# Nanobody mutations against a stress-response A/B barrel protein

The target is a bacterial stress-response A/B barrel domain-containing protein. Its modelled binding site spans a helix, the loop that follows it and neighbouring residues from further along the chain.

Target sequence: MIRHTVTFKLKHEAGTPQEQAFLAKAQALALIPGVEKFEVLKQISTKNDYDFGLSMEFVSQAEYDAYNQHPEHVSFVENVWMVEVLSFMEIDYLVES

Starting nanobody: DVQLVESGGGLVQAGGSLRLSCAASGFTFSEYKMYWGRQAPGKGREWVSGILAGGGITAYASSVKGRFTISRDNAKNTLYLQMNNLKPEDTALYYCARPETKNSGRLGYWGQGTQVTVSS

This is the structural model for those sequences.
Amino acid sequence: MIRHTVTFKLKHEAGTPQEQAFLAKAQALALIPGVEKFEVLKQISTKNDYDFGLSMEFVSQAEYDAYNQHPEHVSFVENVWMVEVLSFMEIDYLVES
Amino acid sequence: DVQLVESGGGLVQAGGSLRLSCAASGFTFSEYKMYWGRQAPGKGREWVSGILAGGGITAYASSVKGRFTISRDNAKNTLYLQMNNLKPEDTALYYCARPETKNSGRLGYWGQGTQVTVSS
């Protein structure tokens, strides 16, 4: 089981309609086949400047690769993520049972 | 028992429209994201569209984006697919599907399907 996480800061100011629209577009990623336990999260630690996080799981590397190549994911990255995200850090985990 | 019953298929000329319905029972429909899929003769199942439980967030396969619209009526336990500007390549058995659990992307249940045939 792979846990894919990304923490990010938006170019949009907090509380704006543009912020809410971004988060709604990100929630649509939960509809991509193979995505498990999808969450949009608020980042609350005072030790970094990121605003939000995405968290999801894949049962295998093959499912994760298919997600990355899925047209909905590619479109989100190109048309939403690259335009509206100021900075981010991706941290992927191997989930041990 | 989880049941999904599709209707609204038929024969239509290219450029035409159809509206598919999926009647759901045996589970709390409003709590589940839902999908439409299709299977053309001699091909595997194809993901067509999905909608989150609240109805406001949708996704589409690139081949149908701009032509098909998924929607739901949680009060009527019904999922819909409005199909416009139909093409011969849209000919398939269309089925609605529910994931195994509320948070899964893995399909666990689907109906028998409704046939859509698009003539040129």
């Amino acid at each position: 089981m792979i846990r894919h996480t990304v923490t990010f800061k938006l170019k949009h100011e907090a509380g704006t309609p543009q912020e809410q629209a971004f988060l709604a577009k990100a929630q649509a990623l939960a509809l991509i086949p193979g995505v498990e336990k999808f969450e949009v999260l608020k980042q609350i630690s005072t030790k970094n400047d990121y605003d939000f996080g995405l968290s999801m799981e894949f049962v295998s590397q093959a499912e994760y690769d298919a997600y990355n190549q899925h047209p909905e994911h590619v479109s989100f990255v190109e048309n939403v993520w690259m335009v509206e995200v100021l900075s981010f850090m991706e941290i992927d985990y191997l989930v041990e049972s | 028992d989880v049941q999904l019953v599709e209707s609204g298929g038929g024969l239509v000329q290219a450029g035409g429209s159809l509206r598919l319905s999926c009647a759901a029972s045996g589970f709390t429909f409003s709590e589940y994201k839902m999908y439409w899929g299709r299977q053309a003769p001699g091909k595997g199942r194809e993901w067509v569209s999905g909608i989150l439980a609240g109805g406001g967030i949708t996704a589409y396969a690139s081949s149908v984006k701009g032509r098909f619209t998924i929607s739901r009526d949680n009060a009527k336990n019904t999922l819909y697919l409005q199909m416009n500007n139909l093409k011969p390549e849209d000919t398939a058995l269309y089925y609605c599907a529910r994931p195994e659990t509320k948070n899964s992307g893995r399909l666990g249940y689907w109906g028998q399907g409704t046939q859509v045939t698009v003539s040129s």

All structures here are computed, and every verdict on binding comes from a prediction about the interface, not a measurement. Numbering is sequential along each chain and follows no antibody scheme. Mutations always refer to the binder.

Initially, binder Lys33 and Tyr35 (CDR1) and Leu52 and Ala59 (CDR2) surround target Leu31, while CDR3 hydrogen-bonds along target Val35 to Lys37.

## p.Leu52His + p.Ser104Tyr

This design comes out far behind the starting nanobody in the prediction, with no reliable pose. Binder Leu52 originally lies against target Gln27 and Leu31, and Ser104 in CDR3 hydrogen-bonds to target Glu36. Histidine may be too polar for the first site, or tyrosine too large for the second.

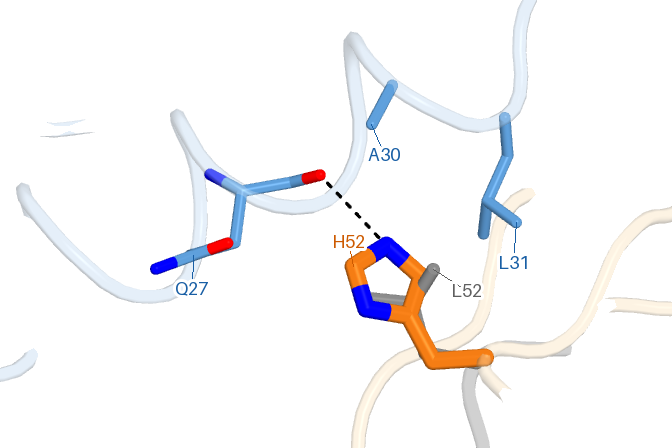
p.Leu52His beside target Gln27, Ala30 and Leu31, with the old side chain gray, the new one orange and target residues blue. The close-ups each come from a single predicted structure, whose polar contacts are dashed; a bond that most other predictions lack is treated as absent in the text.

## p.Thr101Gly + p.Gly108Ala

Predicted binding is improved, and both mutations are kept. Neither CDR3 position touches the target steadily, before or after. However, binder Tyr35 gains a hydrogen bond to the backbone of target Leu31, and binder Gly105 gains a backbone hydrogen bond with target Gly34. Relocating a flexible glycine may help CDR3 settle against the target.

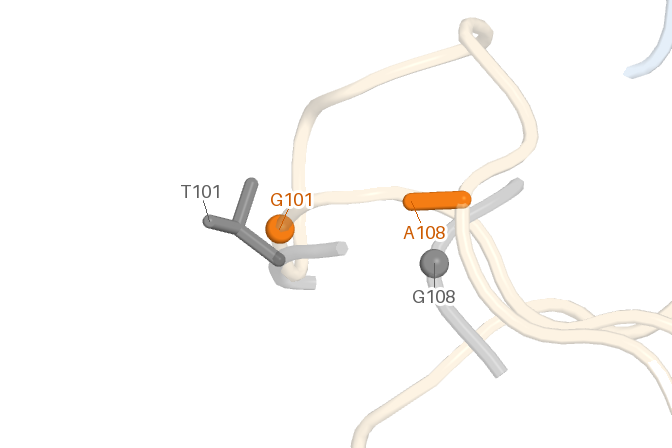
p.Thr101Gly + p.Gly108Ala, with no target residue close enough to draw.

## p.Lys33Phe + p.Gly105Leu

The pair is predicted to be severely damaging, leaving no dependable placement. Phenylalanine cannot reproduce the hydrogen bond from binder Lys33 to the backbone of target Ala30. Binder Gly105 bonds through its backbone to target Gly34, Val35 and Glu36, an approach that may be too close for leucine.

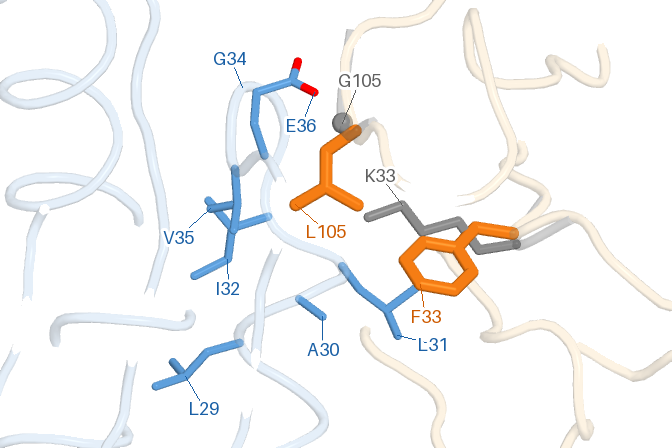
p.Lys33Phe + p.Gly105Leu overlaid on the earlier pose, near target Ala30, Leu31 and Gly34 to Glu36.

## p.Leu52Val + p.Arg106Ser

This design underperforms the best design so far in silico. The shorter Val52 keeps target Leu31 but loses Gln27. In CDR3, Ser106 hydrogen-bonds to target Glu36, which arginine only grazes, while binder Tyr35 loses its bond to target Leu31. The new polar contacts apparently do not offset the losses along the helix.

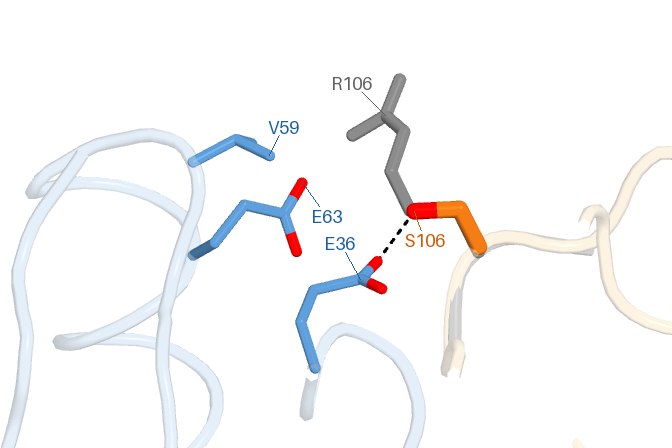
p.Arg106Ser with target Glu36, Val59 and Glu63.

## p.Lys33Gln + p.Gly54Asn

The result is expected to be a stronger binder and becomes the best design so far. Gln33 preserves the hydrogen bond to target Ala30 and the contact with Leu31, so a positive charge seems unnecessary here. CDR2 position 54 still makes no lasting contact. Further away, binder Asn103 gains packing against target Lys37 and a hydrogen bond to the Phe38 backbone. Neither mutation can be credited alone.

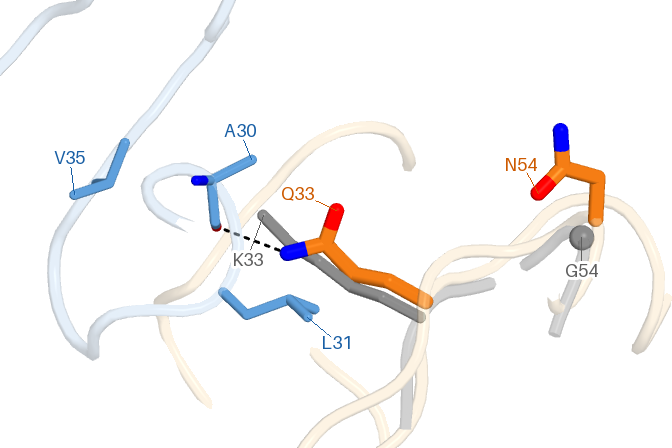
p.Lys33Gln + p.Gly54Asn with target Ala30, Leu31 and Val35.

## p.Ile57Val + p.Gly105Ser

Predicted binding is reduced. In CDR2, Val57 loses isoleucine's contact with target Ala24. Ser105 hydrogen-bonds to the backbone of target Ile32, Gly34 and Val35, but gives up glycine's backbone pairing with Gly34. Binder Arg106 stops packing against target Glu36, while binder Ala59 and Tyr60 pick up target Glu72. The added bonds may not repay the lost packing.

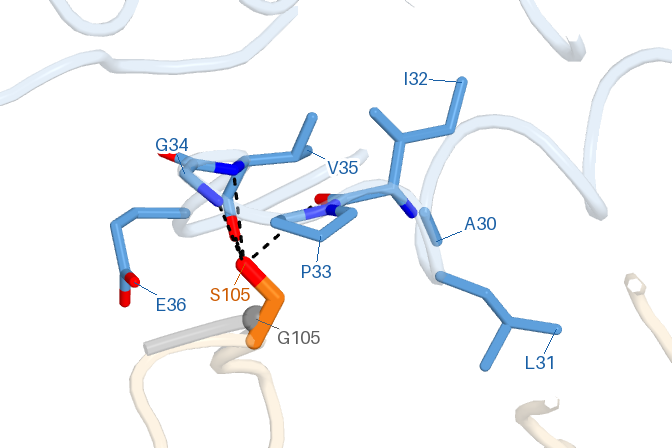
p.Gly105Ser beside target Ala30 to Glu36.

## p.Tyr35Trp + p.Asn103Tyr

In silico, this design underperforms badly and finds no convincing pose. Tryptophan lacks the hydroxyl with which binder Tyr35 can bond to the backbone of target Leu31. In CDR3, tyrosine may be too long to copy asparagine's fit against target Lys37 and Phe38.

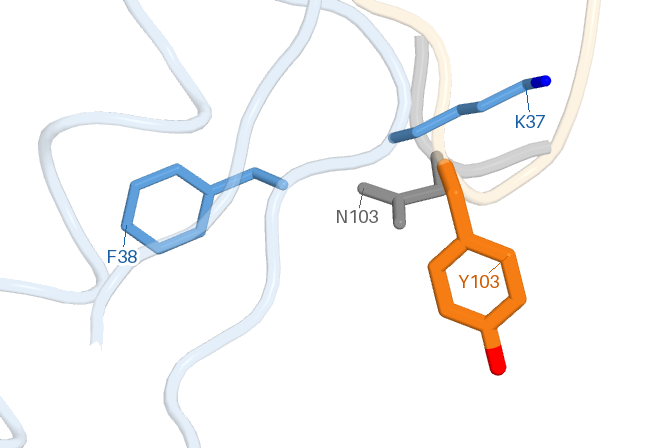
p.Asn103Tyr with target Lys37 and Phe38.

## p.Glu31Asp + p.Lys102Ile

These mutations are predicted to be tolerated, with binding about unchanged, and are not adopted. Neither position 31 in CDR1 nor 102 in CDR3 holds a steady target contact with either side chain, which fits the neutral result.

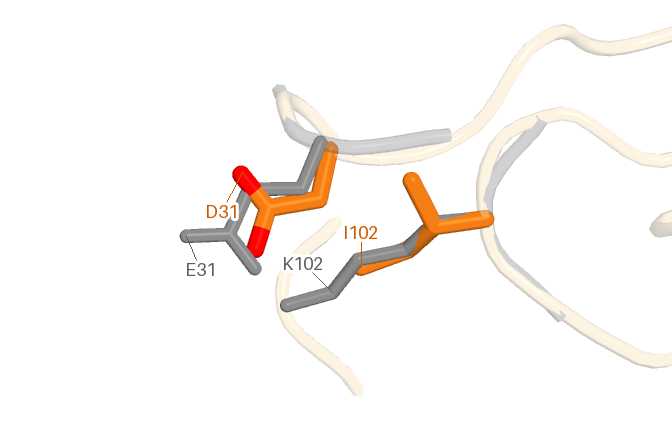
p.Glu31Asp + p.Lys102Ile, with no target residue within drawing range.

## p.Ala59Tyr + p.Ser104Ile

The prediction puts this design far behind the best design so far, and in a different pose. Binder position 59 moves from target Leu31 to Ala24 and Lys25. Position 104 trades its hydrogen bond to target Glu36 for packing against Val40, Leu41, Lys42 and Phe52. The larger side chains may not fit the original arrangement.

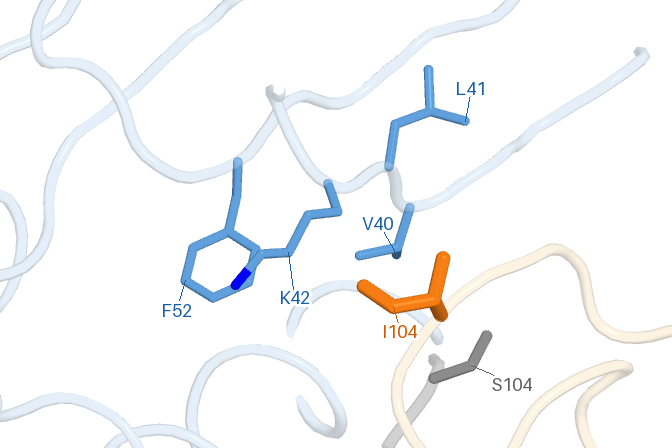
p.Ser104Ile with target Val40, Leu41, Lys42 and Phe52, the old binder overlaid on the variant's pose.

## p.Ser104Asp + p.Arg106Tyr

A much weaker binder is expected, and its placement is uncertain. Aspartate puts a negative charge where serine hydrogen-bonds to target Glu36. Binder Arg106 by now rests against target Glu36 and Val59 and forms a salt bridge with Glu63, which tyrosine cannot make. Both changes plausibly suit this acidic patch poorly.

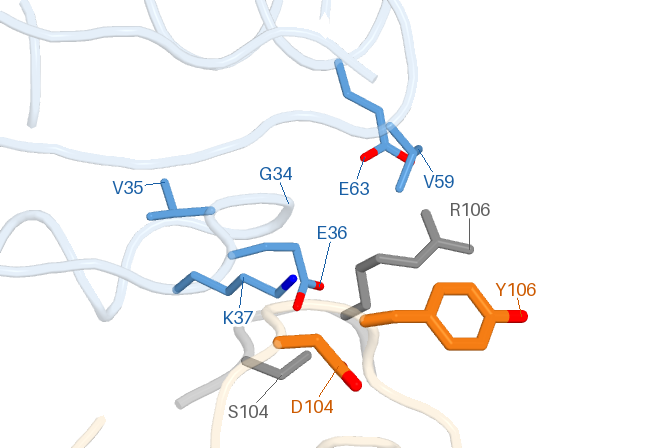
p.Ser104Asp + p.Arg106Tyr overlaid on the earlier pose, near target Glu36, Val59 and Glu63.

## p.Leu52Ile + p.Ile57Asn

This pair comes out behind in the prediction. Ile52 retains target Leu31 but loses Gln27. Asn57 still touches target Gln27 and Ala28, and replaces packing against Ala24 with a hydrogen bond to its backbone. Although binder Ala59 and Tyr60 gain contact with target Glu72, the alanine-rich helix face may prefer a hydrophobic partner.

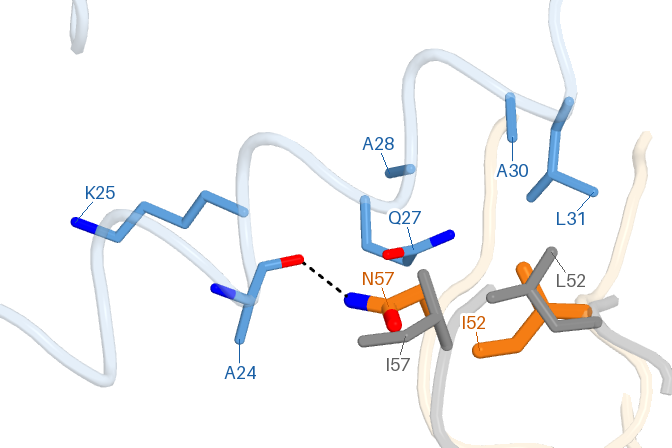
p.Leu52Ile + p.Ile57Asn along target Ala24, Gln27, Ala28 and Leu31.

## p.Gln33Asn + p.Ile57Val

The design is expected to be a weaker binder. Each side chain loses a carbon and, it seems, useful reach. Asn33 touches target Leu31 but no longer bonds to Ala30, and Val57 again misses target Ala24.

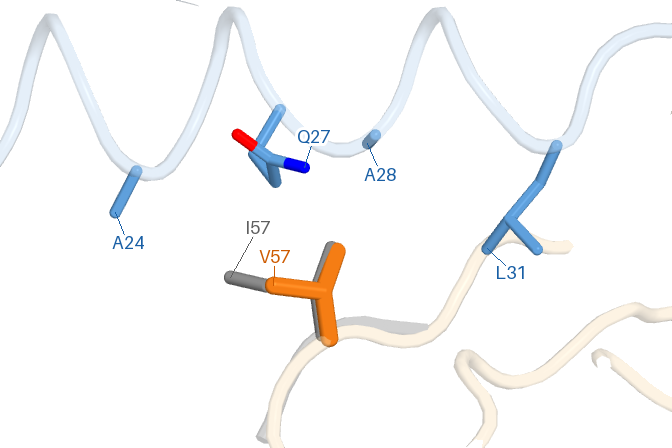
p.Ile57Val with target Ala24, Gln27, Ala28 and Leu31.

## p.Gly50Phe + p.Arg106Tyr

Predicted binding is sharply reduced, and no trustworthy pose emerges. Gly50 in CDR2 only brushes target Leu31, but may leave too little room for a ring. Tyrosine at 106 again removes the charge that pairs with target Glu63, so either mutation could be responsible.

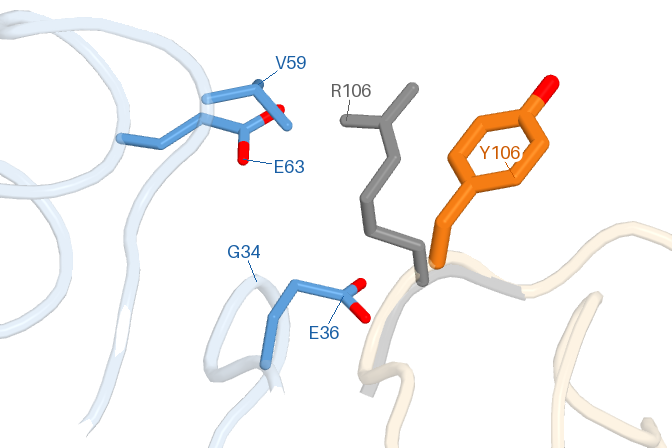
p.Arg106Tyr overlaid on the earlier pose, near target Gly34, Glu36, Val59 and Glu63.

## p.Ala53Pro + p.Lys102Ile

This combination outperforms the best design so far in silico and is carried forward. Neither position contacts the target steadily before or after, so contacts do not explain the gain. Proline may stiffen CDR2 in a useful shape, since Ile102 makes little difference when paired with p.Glu31Asp, but neither mutation is tested alone.

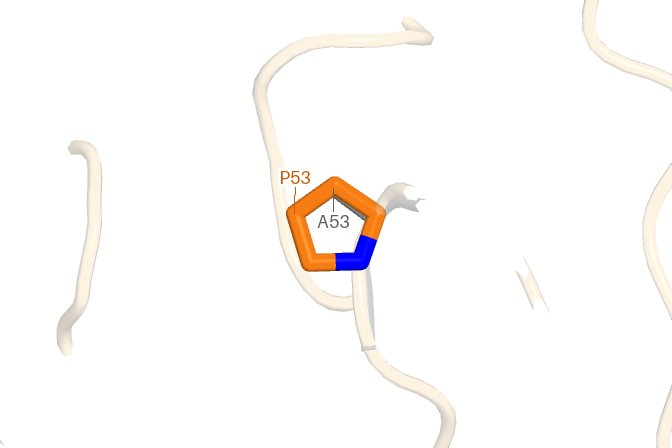
p.Ala53Pro, with no target residue near enough to show.

## p.Tyr35Val + p.Ile57Leu

These mutations are predicted to be highly damaging, and the binder cannot be placed reliably. Valine lacks both the reach and the hydroxyl that tyrosine offers target Leu31. Leucine stays hydrophobic, but its different branching may alter the fit against target Ala24, Gln27 and Ala28.

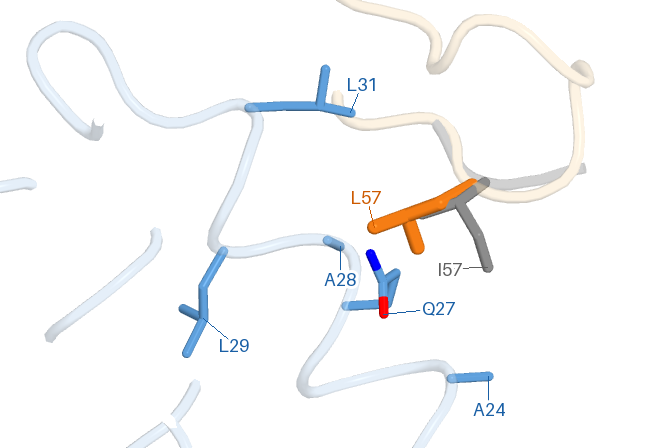
p.Ile57Leu overlaid on the earlier pose, near target Ala24, Gln27, Ala28 and Leu31.

## p.Tyr35Val + p.Gly50Leu

This design falls far behind in the prediction, without a credible pose. Valine again removes the ring and hydroxyl that engage target Leu31. Leucine at binder position 50, where glycine skims the same target residue, does not compensate and may add crowding.

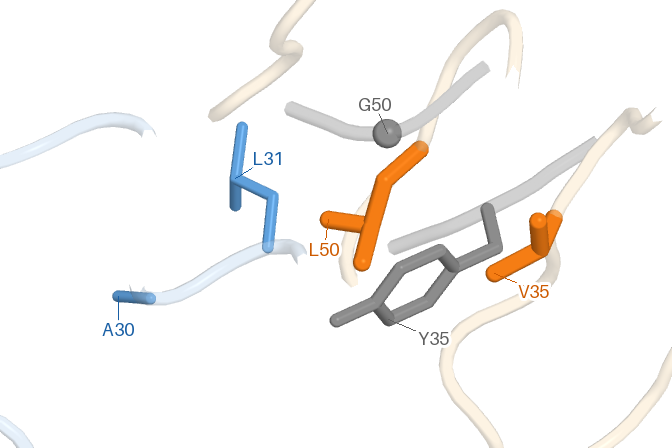
p.Tyr35Val + p.Gly50Leu with target Ala30 and Leu31.

## The best design and what the target wants

The best design overall carries p.Lys33Gln + p.Ala53Pro + p.Gly54Asn + p.Thr101Gly + p.Lys102Ile + p.Gly108Ala. It comes out far ahead of the start in the prediction, with a confidently modelled interface.

Final sequence: DVQLVESGGGLVQAGGSLRLSCAASGFTFSEYQMYWGRQAPGKGREWVSGILPNGGITAYASSVKGRFTISRDNAKNTLYLQMNNLKPEDTALYYCARPEGINSGRLAYWGQGTQVTVSS

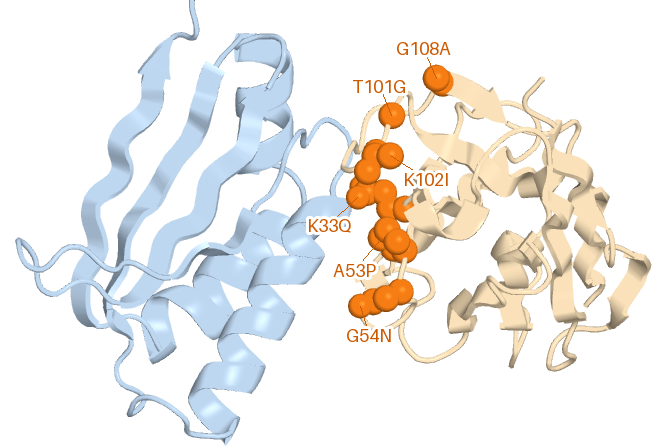
The whole final complex, with the target pale blue, the binder pale orange and side chains that differ from the start as orange spheres.

Because the mutations come in pairs, preferences at single positions are inferences. Along the target helix, the predictions favor hydrophobic packing edged with hydrogen bonds to the backbone. Binder Gln33 and Tyr35 supply those bonds to target Ala30 and Leu31, binder Leu52 and Ala59 help enclose that leucine, and binder Ile57 reaches target Ala24.

Along the target loop, they favor compact, polar Asn103 and Ser104 in the binder, Gly105 for close backbone pairing, and a positive Arg106 facing target Glu36 and Glu63. Framework Trp47 lies against target Pro33, His70 and Glu72, and framework Lys65 forms a salt bridge with that glutamate, though neither is tested by mutation.

The predictions disfavor designs that put bulk at binder positions 50, 59 or 103 to 105, shorten Gln33 or Ile57, or replace Tyr35, Leu52 or Arg106. They favor preserving this contact chemistry while varying nearby loop positions that make no steady contact with the target.